Engineer: This site on a gammaproteobacterial Amphi-Trp domain-containing protein offers strand edges that need hydrogen-bond partners, beside greasy side chains that need cover. How does a minibinder supply both?

Target: MKRSKSSTFRHQSLQDSDSIATILSALQEGFAKGKLVLSDESGEIKLTPSGLLNVKLSADEEEHRHKLTLRISWQSPSQLPAKKGSLKVE

Starting binder: DEEEEELVITIEIDDDGNLAIRIPYRRGRDRRRQEYVYVAVSRFDSGELVAQILSEFKELVLAIARRR

Co-folded model of the target and the binder:
């Protein structure tokens, strides 16, 4: 179910296992160093996770599908400009 | 005057082993975000701990994708 969007970045694609592992490893490195850049053809966003980070993990199984969700949130006064590009995680 | 930032990483794995990833990001306050049943909830004071969680999440995703 999609929520209404205002100022959001959203990426969705089909990937094979190697590509998923690469994306997740890049996200892992970004959180470890405290800087993430996400981009695709619709835009770019730079994130600097800081302070206390809330992490929520869920796993659902429905009709032979598995859905794994990792939600990470934090508080920041910063405003992040969007830029265009293909999806890259640095 | 702080804003909440939220990154969500969702991976869907079907019986054929197809994987889809969704990475929505939101900043700003949104009071209607009750969408999930959460399996685990934790708070961390460093990005390195979150990176460890991502490593475990990656291993779980791959383990499920291999079991079909």
């Amino acid at each position: 179910m999609k929520r209404s969007k205002s100022s959001t970045f959203r990426h969705q694609s089909l990937q094979d296992s190697d590509s998923i592992a690469t994306i997740l490893s890049a996200l892992q490195e970004g959180f470890a160093k405290g800087k993430l850049v996400l981009s695709d053809e619709s835009g770019e966003i730079k994130l600097t996770p800081s302070g206390l980070l809330n992490v929520k993990l869920s796993a659902d199984e429905e009709e032979h599908r598995h859905k794994l969700t990792l939600r990470i949130s934090w508080q920041s006064p910063s405003q992040l400009p969007a830029k265009k590009g293909s999806l890259k995680v640095e | 005057d702080e804003e909440e930032e939220e990154l969500v990483i969702t991976i869907e794995i079907d019986d054929d082993g197809n994987l889809a990833i969704r990475i929505p990001y939101r900043r700003g306050r949104d009071r209607r975000r009750q969408e999930y049943v959460y399996v685990a909830v934790s708070r961390f004071d460093s990005g390195e701990l979150v990176a460890q969680i991502l490593s475990e999440f990656k291993e779980l995703v791959l383990a499920i994708a291999r079991r079909r």

Analyst: Its three strands pair with target strands, and its helix covers hydrophobic residues. All structures and outcomes here are computed predictions, with nothing measured experimentally.

Engineer: The first trial makes binder mutations E35->D, in a loop, and S42->A, in the third strand.

Analyst: Predicted affinity rises, and both carry forward. D35 gives up a salt bridge to target R71, while A42 keeps the backbone hydrogen bond to target V55. The contacts don't explain the gain.

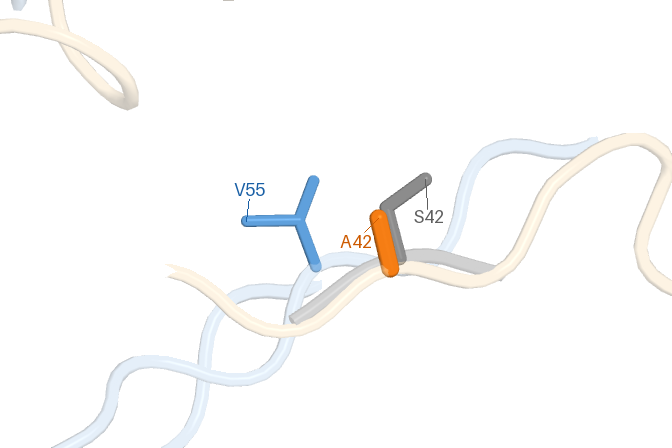
S42->A beside target V55, with the old side chain gray, the new orange and the target blue. Dashes in these pictures mark polar contacts in a single prediction; only those that persist from model to model count as bonds in the text.

Engineer: What about E2->P near the N-terminus, with L19->A in the second strand?

Analyst: The modelled interaction is essentially unchanged, so neither stays. P2 settles against target Q75. A19 keeps its backbone bond to target Q15 but loses leucine's packing on D16, S17 and I20.

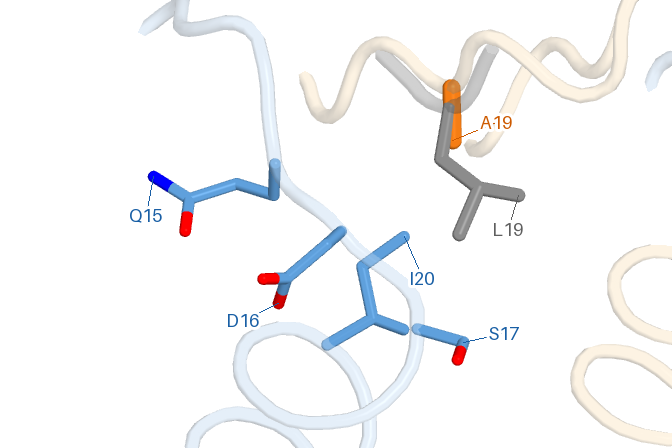
L19->A with target Q15, D16, S17 and I20.

Engineer: And A40->Y with R43->V, both in the third strand?

Analyst: Predicted affinity rises sharply, giving a new running best. Y40 adds packing on target L57 to its backbone bond, and V43 contacts target L52 instead of N54. The ring may shield hydrophobic surface, and valine suits strands, but either could be responsible.

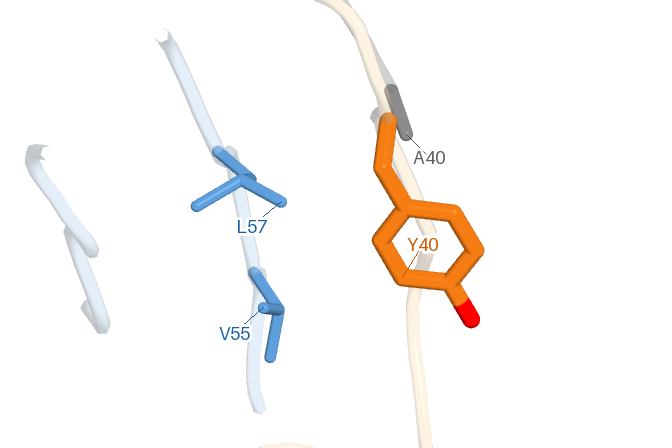
A40->Y with target V55 and L57.

Engineer: Next are R22->E in the second strand and G47->P in the helix.

Analyst: Predicted affinity holds level, and both are dropped. Position 22 trades packing on target Q12 for a salt bridge with R10. P47 nestles against target F31, G34, P49 and L53, without net benefit.

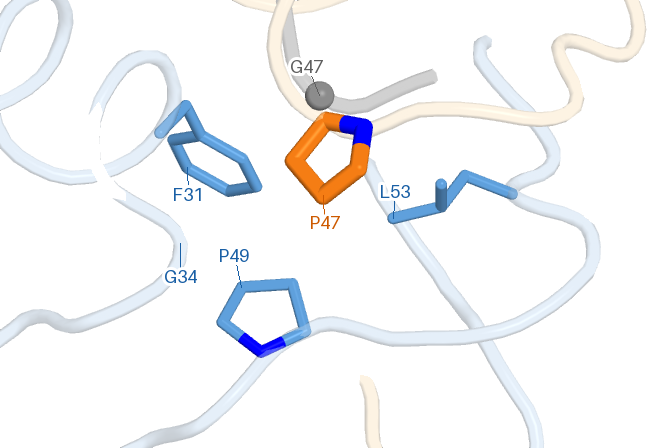
G47->P with target F31, G34, P49 and L53.

Engineer: How does Y40->Q fare with R68->T at the C-terminus?

Analyst: The modelled interaction gets much weaker; the running best stands. Q40 keeps the backbone bond to target L57 but loses the packing, and T68 loses a hydrogen bond to target H66. That fits a useful ring at 40 without isolating it.

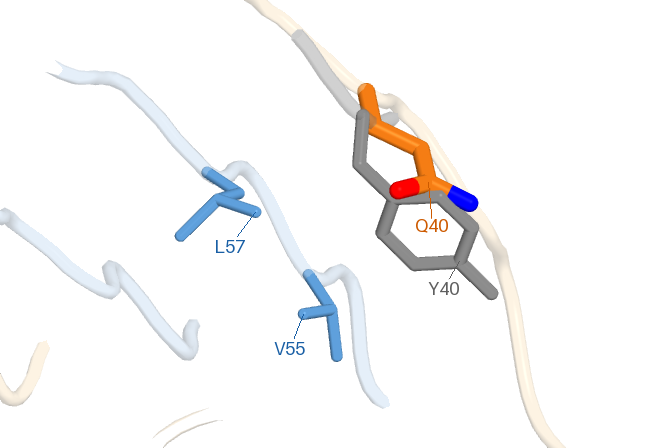
Y40->Q with target V55 and L57.

Engineer: Suppose we pair F44->L, in the third strand, with helix mutation A51->Y.

Analyst: Predicted affinity falls steeply, so both are discarded. F44 bonded to target L53's backbone and packed on V55; A51 sat against target Q28 and A32. Tyrosine might crowd that spot, but the new complex is too uncertain to interpret.

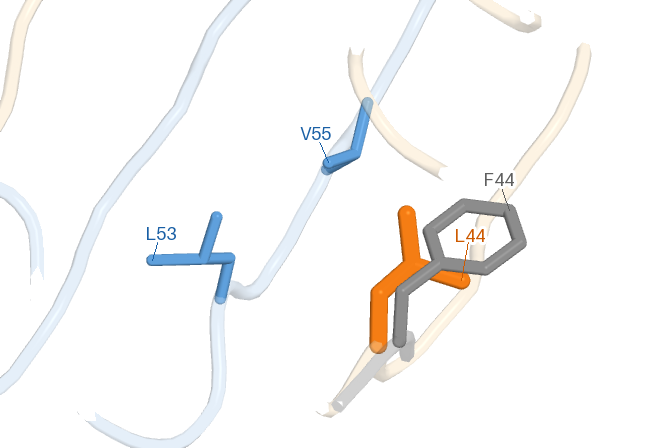
F44->L with target L53 and V55.

Engineer: What of V41->M in the third strand and L62->S in the helix?

Analyst: This pair is rejected, with a much weaker modelled interaction. M41 packs on target K56 as valine did, while S62 loses contact with target S17. Reduced helix packing or methionine's lower strand preference could be responsible.

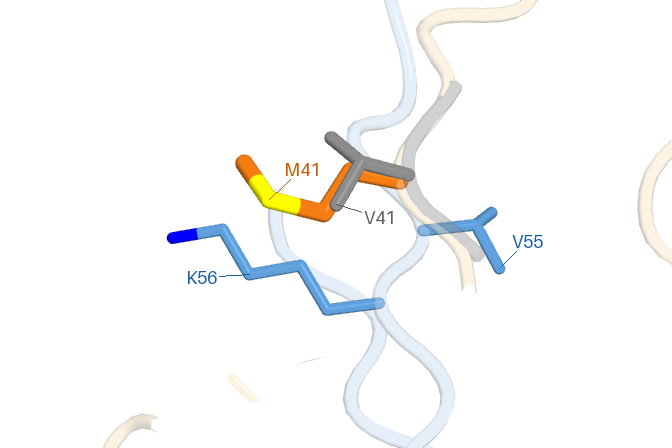
V41->M with target V55 and K56.

Engineer: Then A42->Y, with D45->S in the following loop?

Analyst: Predicted affinity drops a long way, and neither is kept. Position 42 still bonds to target V55's backbone, and 45 still only grazes target G51 and L52. The contacts leave this unexplained.

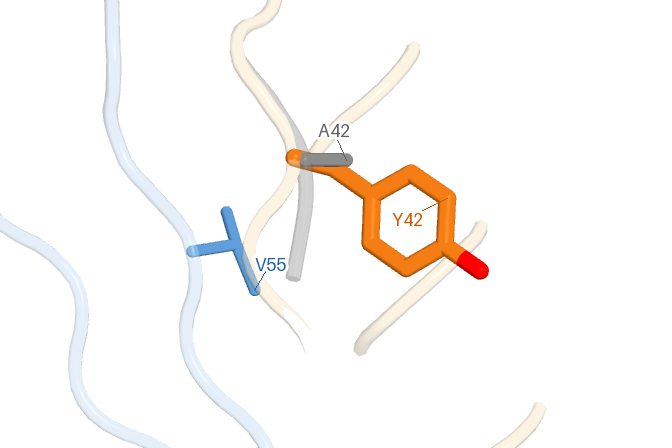
A42->Y beside target V55.

Engineer: Now L19->A comes with Y38->V, just before the third strand.

Analyst: The modelled interaction gets far weaker, so the running best remains. A19 retains packing only on target I20, and V38 loses tyrosine's contact with target K56. L19->A was tolerated in an earlier pairing, so suspicion leans toward position 38.

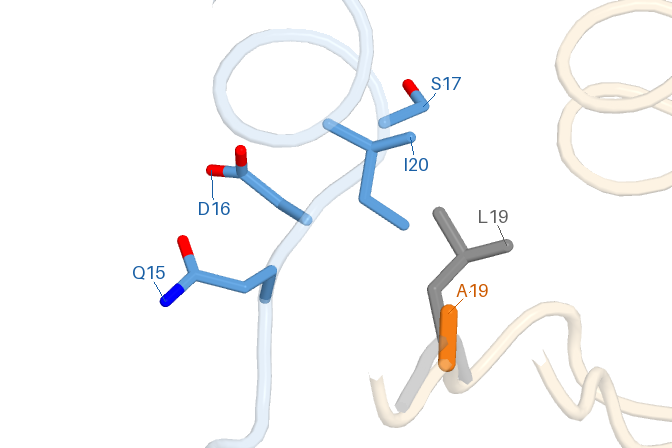
L19->A with target Q15, D16, S17 and I20.

Engineer: What happens with P24->V in the second strand and R33->H in a loop?

Analyst: The modelled interaction gets stronger, and both join the running best. V24 packs on target R10, which proline hardly reached, and restores a backbone NH to the strand. H33 removes a positive charge near target R71. Better strand geometry and less repulsion are both plausible causes.

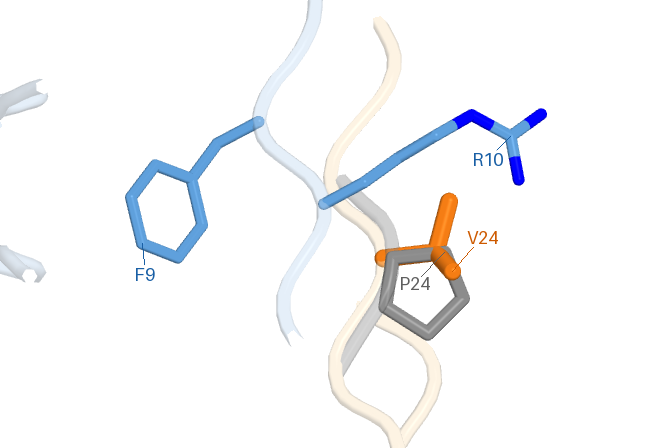
P24->V with target F9 and R10.

Engineer: How about E2->M, with E48->W in the helix?

Analyst: Predicted affinity barely moves, and neither is adopted. M2 gains packing on target Q75, S76 and P77, and W48 touches target A32 as glutamate did. Binder L7 loses target W74, perhaps offsetting the gain.

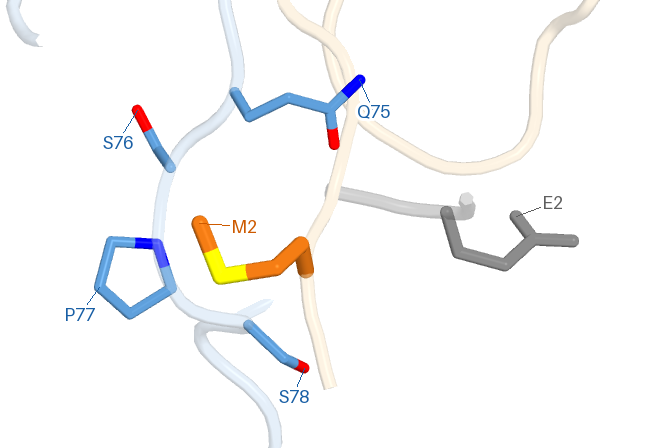
E2->M with target Q75, S76, P77 and S78, the old binder overlaid on the new pose.

Engineer: Take R22->P together with Y40->V.

Analyst: Both go, as predicted affinity falls heavily. P22 still touches target Q12, but proline can disrupt a strand. V40 loses tyrosine's packing on target V55 and L57, and the backbone bond to L57. Either mutation could loosen the sheet.

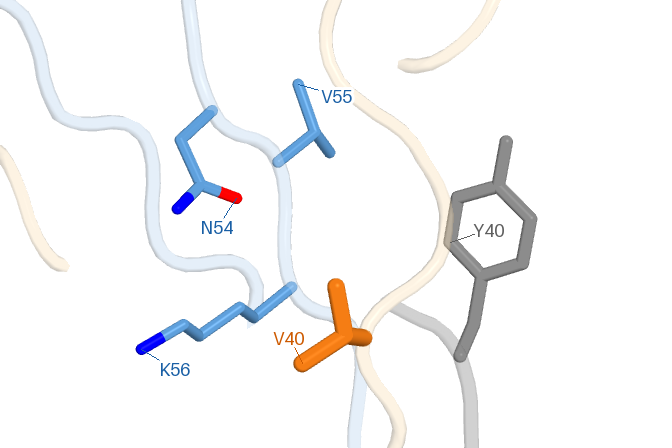
Y40->V with target N54, V55 and K56, the old binder overlaid on the new pose.

Engineer: And two glutamates, I13->E in the first strand and Y38->E?

Analyst: The modelled interaction gets markedly weaker, ruling out the pair. E13 adds hydrogen bonds to target H66, and E38 forms a salt bridge with target K56 but leaves L57. Binder D15 also loses its backbone bond to target H64. The new polar contacts may not repay the cost of stripping water from charges.

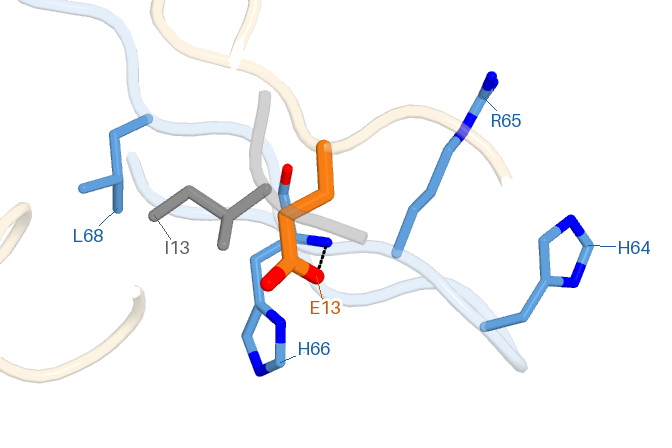
I13->E with target H64, R65, H66 and L68.

Engineer: What do A51->V and L62->R do to the helix?

Analyst: Predicted affinity falls substantially; neither carries forward. V51 keeps alanine's packing on target Q28 and A32 and adds a hydrogen bond to Q28, while R62 loses leucine's packing on target S17 and A21. That loss may matter, as may valine's poor fit in helices.

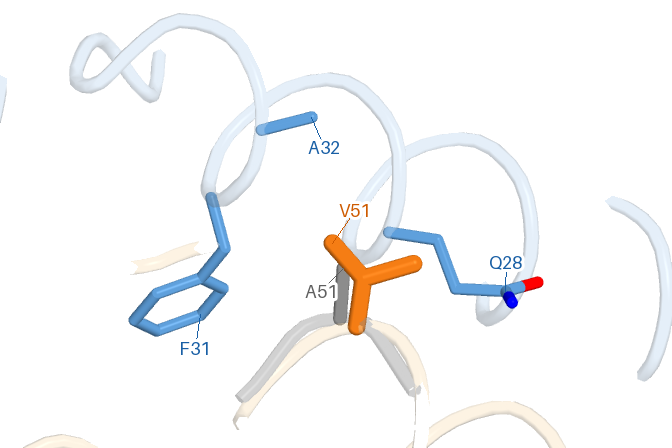
A51->V with target Q28, F31 and A32.

Engineer: Consider E4->Q and I13->V, both in the first strand.

Analyst: The modelled interaction stays about the same, as does the running best. Q4 preserves the hydrogen bond to target S73, and V13 the backbone bond to target H66, as might be expected of conservative mutations.

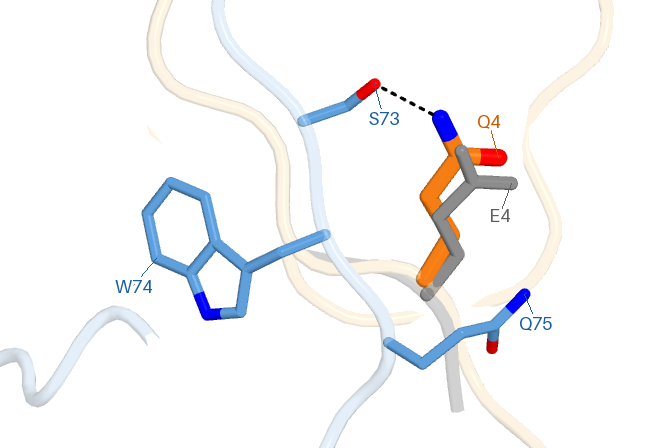
E4->Q with target S73, W74 and Q75.

Engineer: What about E4->V, with V39->L in the third strand?

Analyst: Up goes predicted affinity, and the running best takes both. V4 surrenders the hydrogen bond to target S73. L39 keeps valine's backbone bond and packing with target L57 and also reaches A59. That extra cover may help, though its share is unresolved.

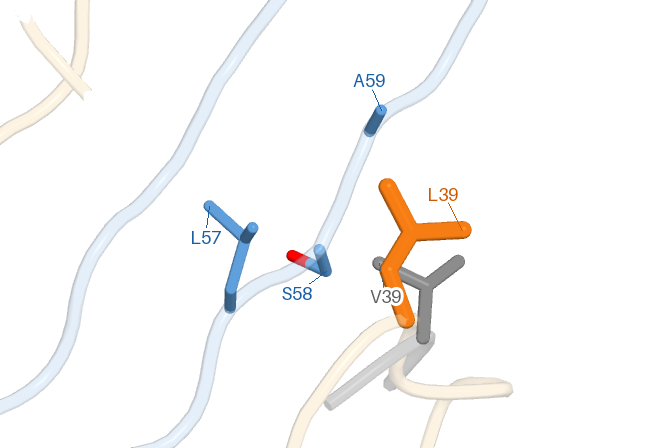
V39->L with target L57, S58 and A59.

Engineer: Next, A20->V in the second strand and D30->P in a loop?

Analyst: There is no clear change in predicted affinity, so both are set aside. Unlike alanine, V20 packs on target Q12, but binder R22 swaps its packing there for a hydrogen bond. Position 30 makes no lasting contact either way.

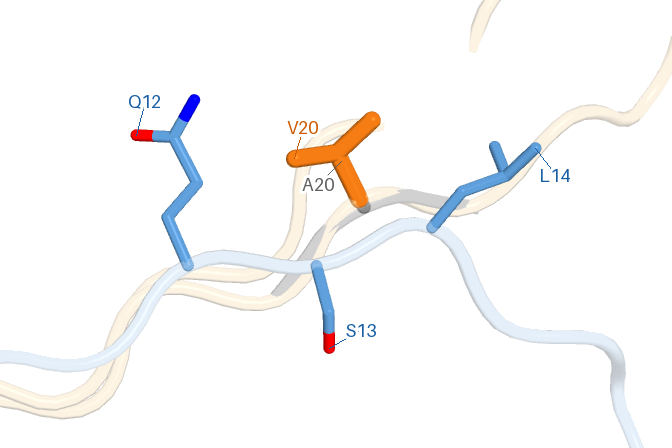
A20->V with target Q12, S13 and L14.

Engineer: And I21->V in the second strand, with S55->P in the helix?

Analyst: A far weaker modelled interaction excludes this pair. V21 loses the backbone bond to target S13 and most packing on Q15, I20 and I23. P55 leaves target Q28 and may kink the helix, so the shorter valine can't take sole blame.

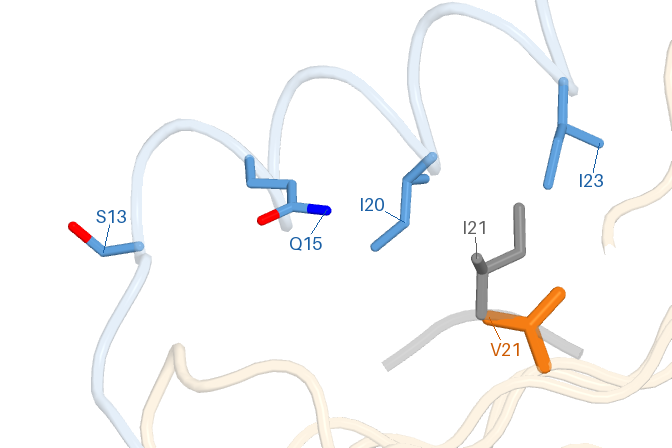
I21->V with target S13, Q15, I20 and I23.

Engineer: What if E5->D, in the first strand, accompanies G47->P?

Analyst: Predicted affinity is little changed, and neither is retained. D5 keeps glutamate's bonds to target W74 and S76, adding another to S76. P47 again packs around target F31 with no evident benefit.

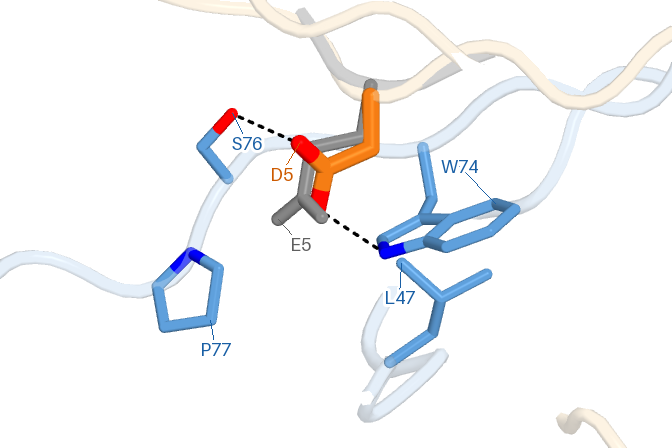
E5->D with target L47, W74, S76 and P77.

Engineer: Which design is best overall?

Analyst: The one carrying E4->V, P24->V, R33->H, E35->D, V39->L, A40->Y, S42->A and R43->V. Its modelled interaction is far stronger than the starting binder's, and its interface is confidently predicted.

Final binder: DEEVEELVITIEIDDDGNLAIRIVYRRGRDRRHQDYVYLYVAVFDSGELVAQILSEFKELVLAIARRR

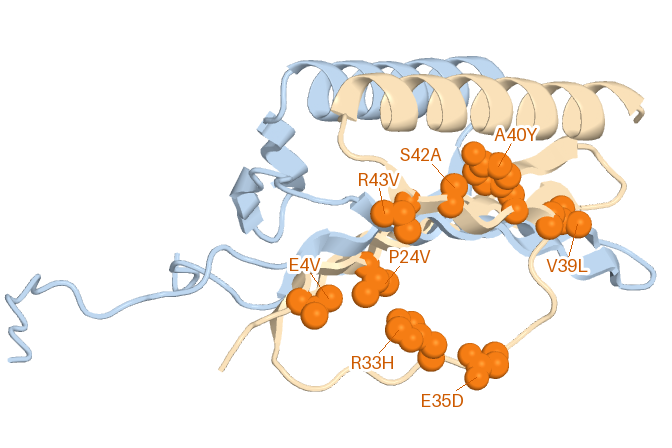
The final complex, target pale blue and binder pale orange, with side chains that differ from the start as orange spheres.

Engineer: So what does this target want?

Analyst: The predictions favor backbone pairing along three target stretches: H64 to S76, S7 to Q15, and L53 to L57. On the binder's strands they favor hydrophobic I21, V24, L39, V43 and F44, aromatic Y40 with Y38 nearby, and a small residue at 42. The helix keeps a small A51 and L62, while V50, L54 and F57, never varied, cover target L24, L27, F31 and L70. Acidic binder E6 and E12, also untested, meet target R71 and R65.

They disfavor proline at binder 22 or 55, replacing either tyrosine, and polar residues at 62, and they don't reliably reward added salt bridges. Because mutations came in pairs, each single-position preference remains an inference.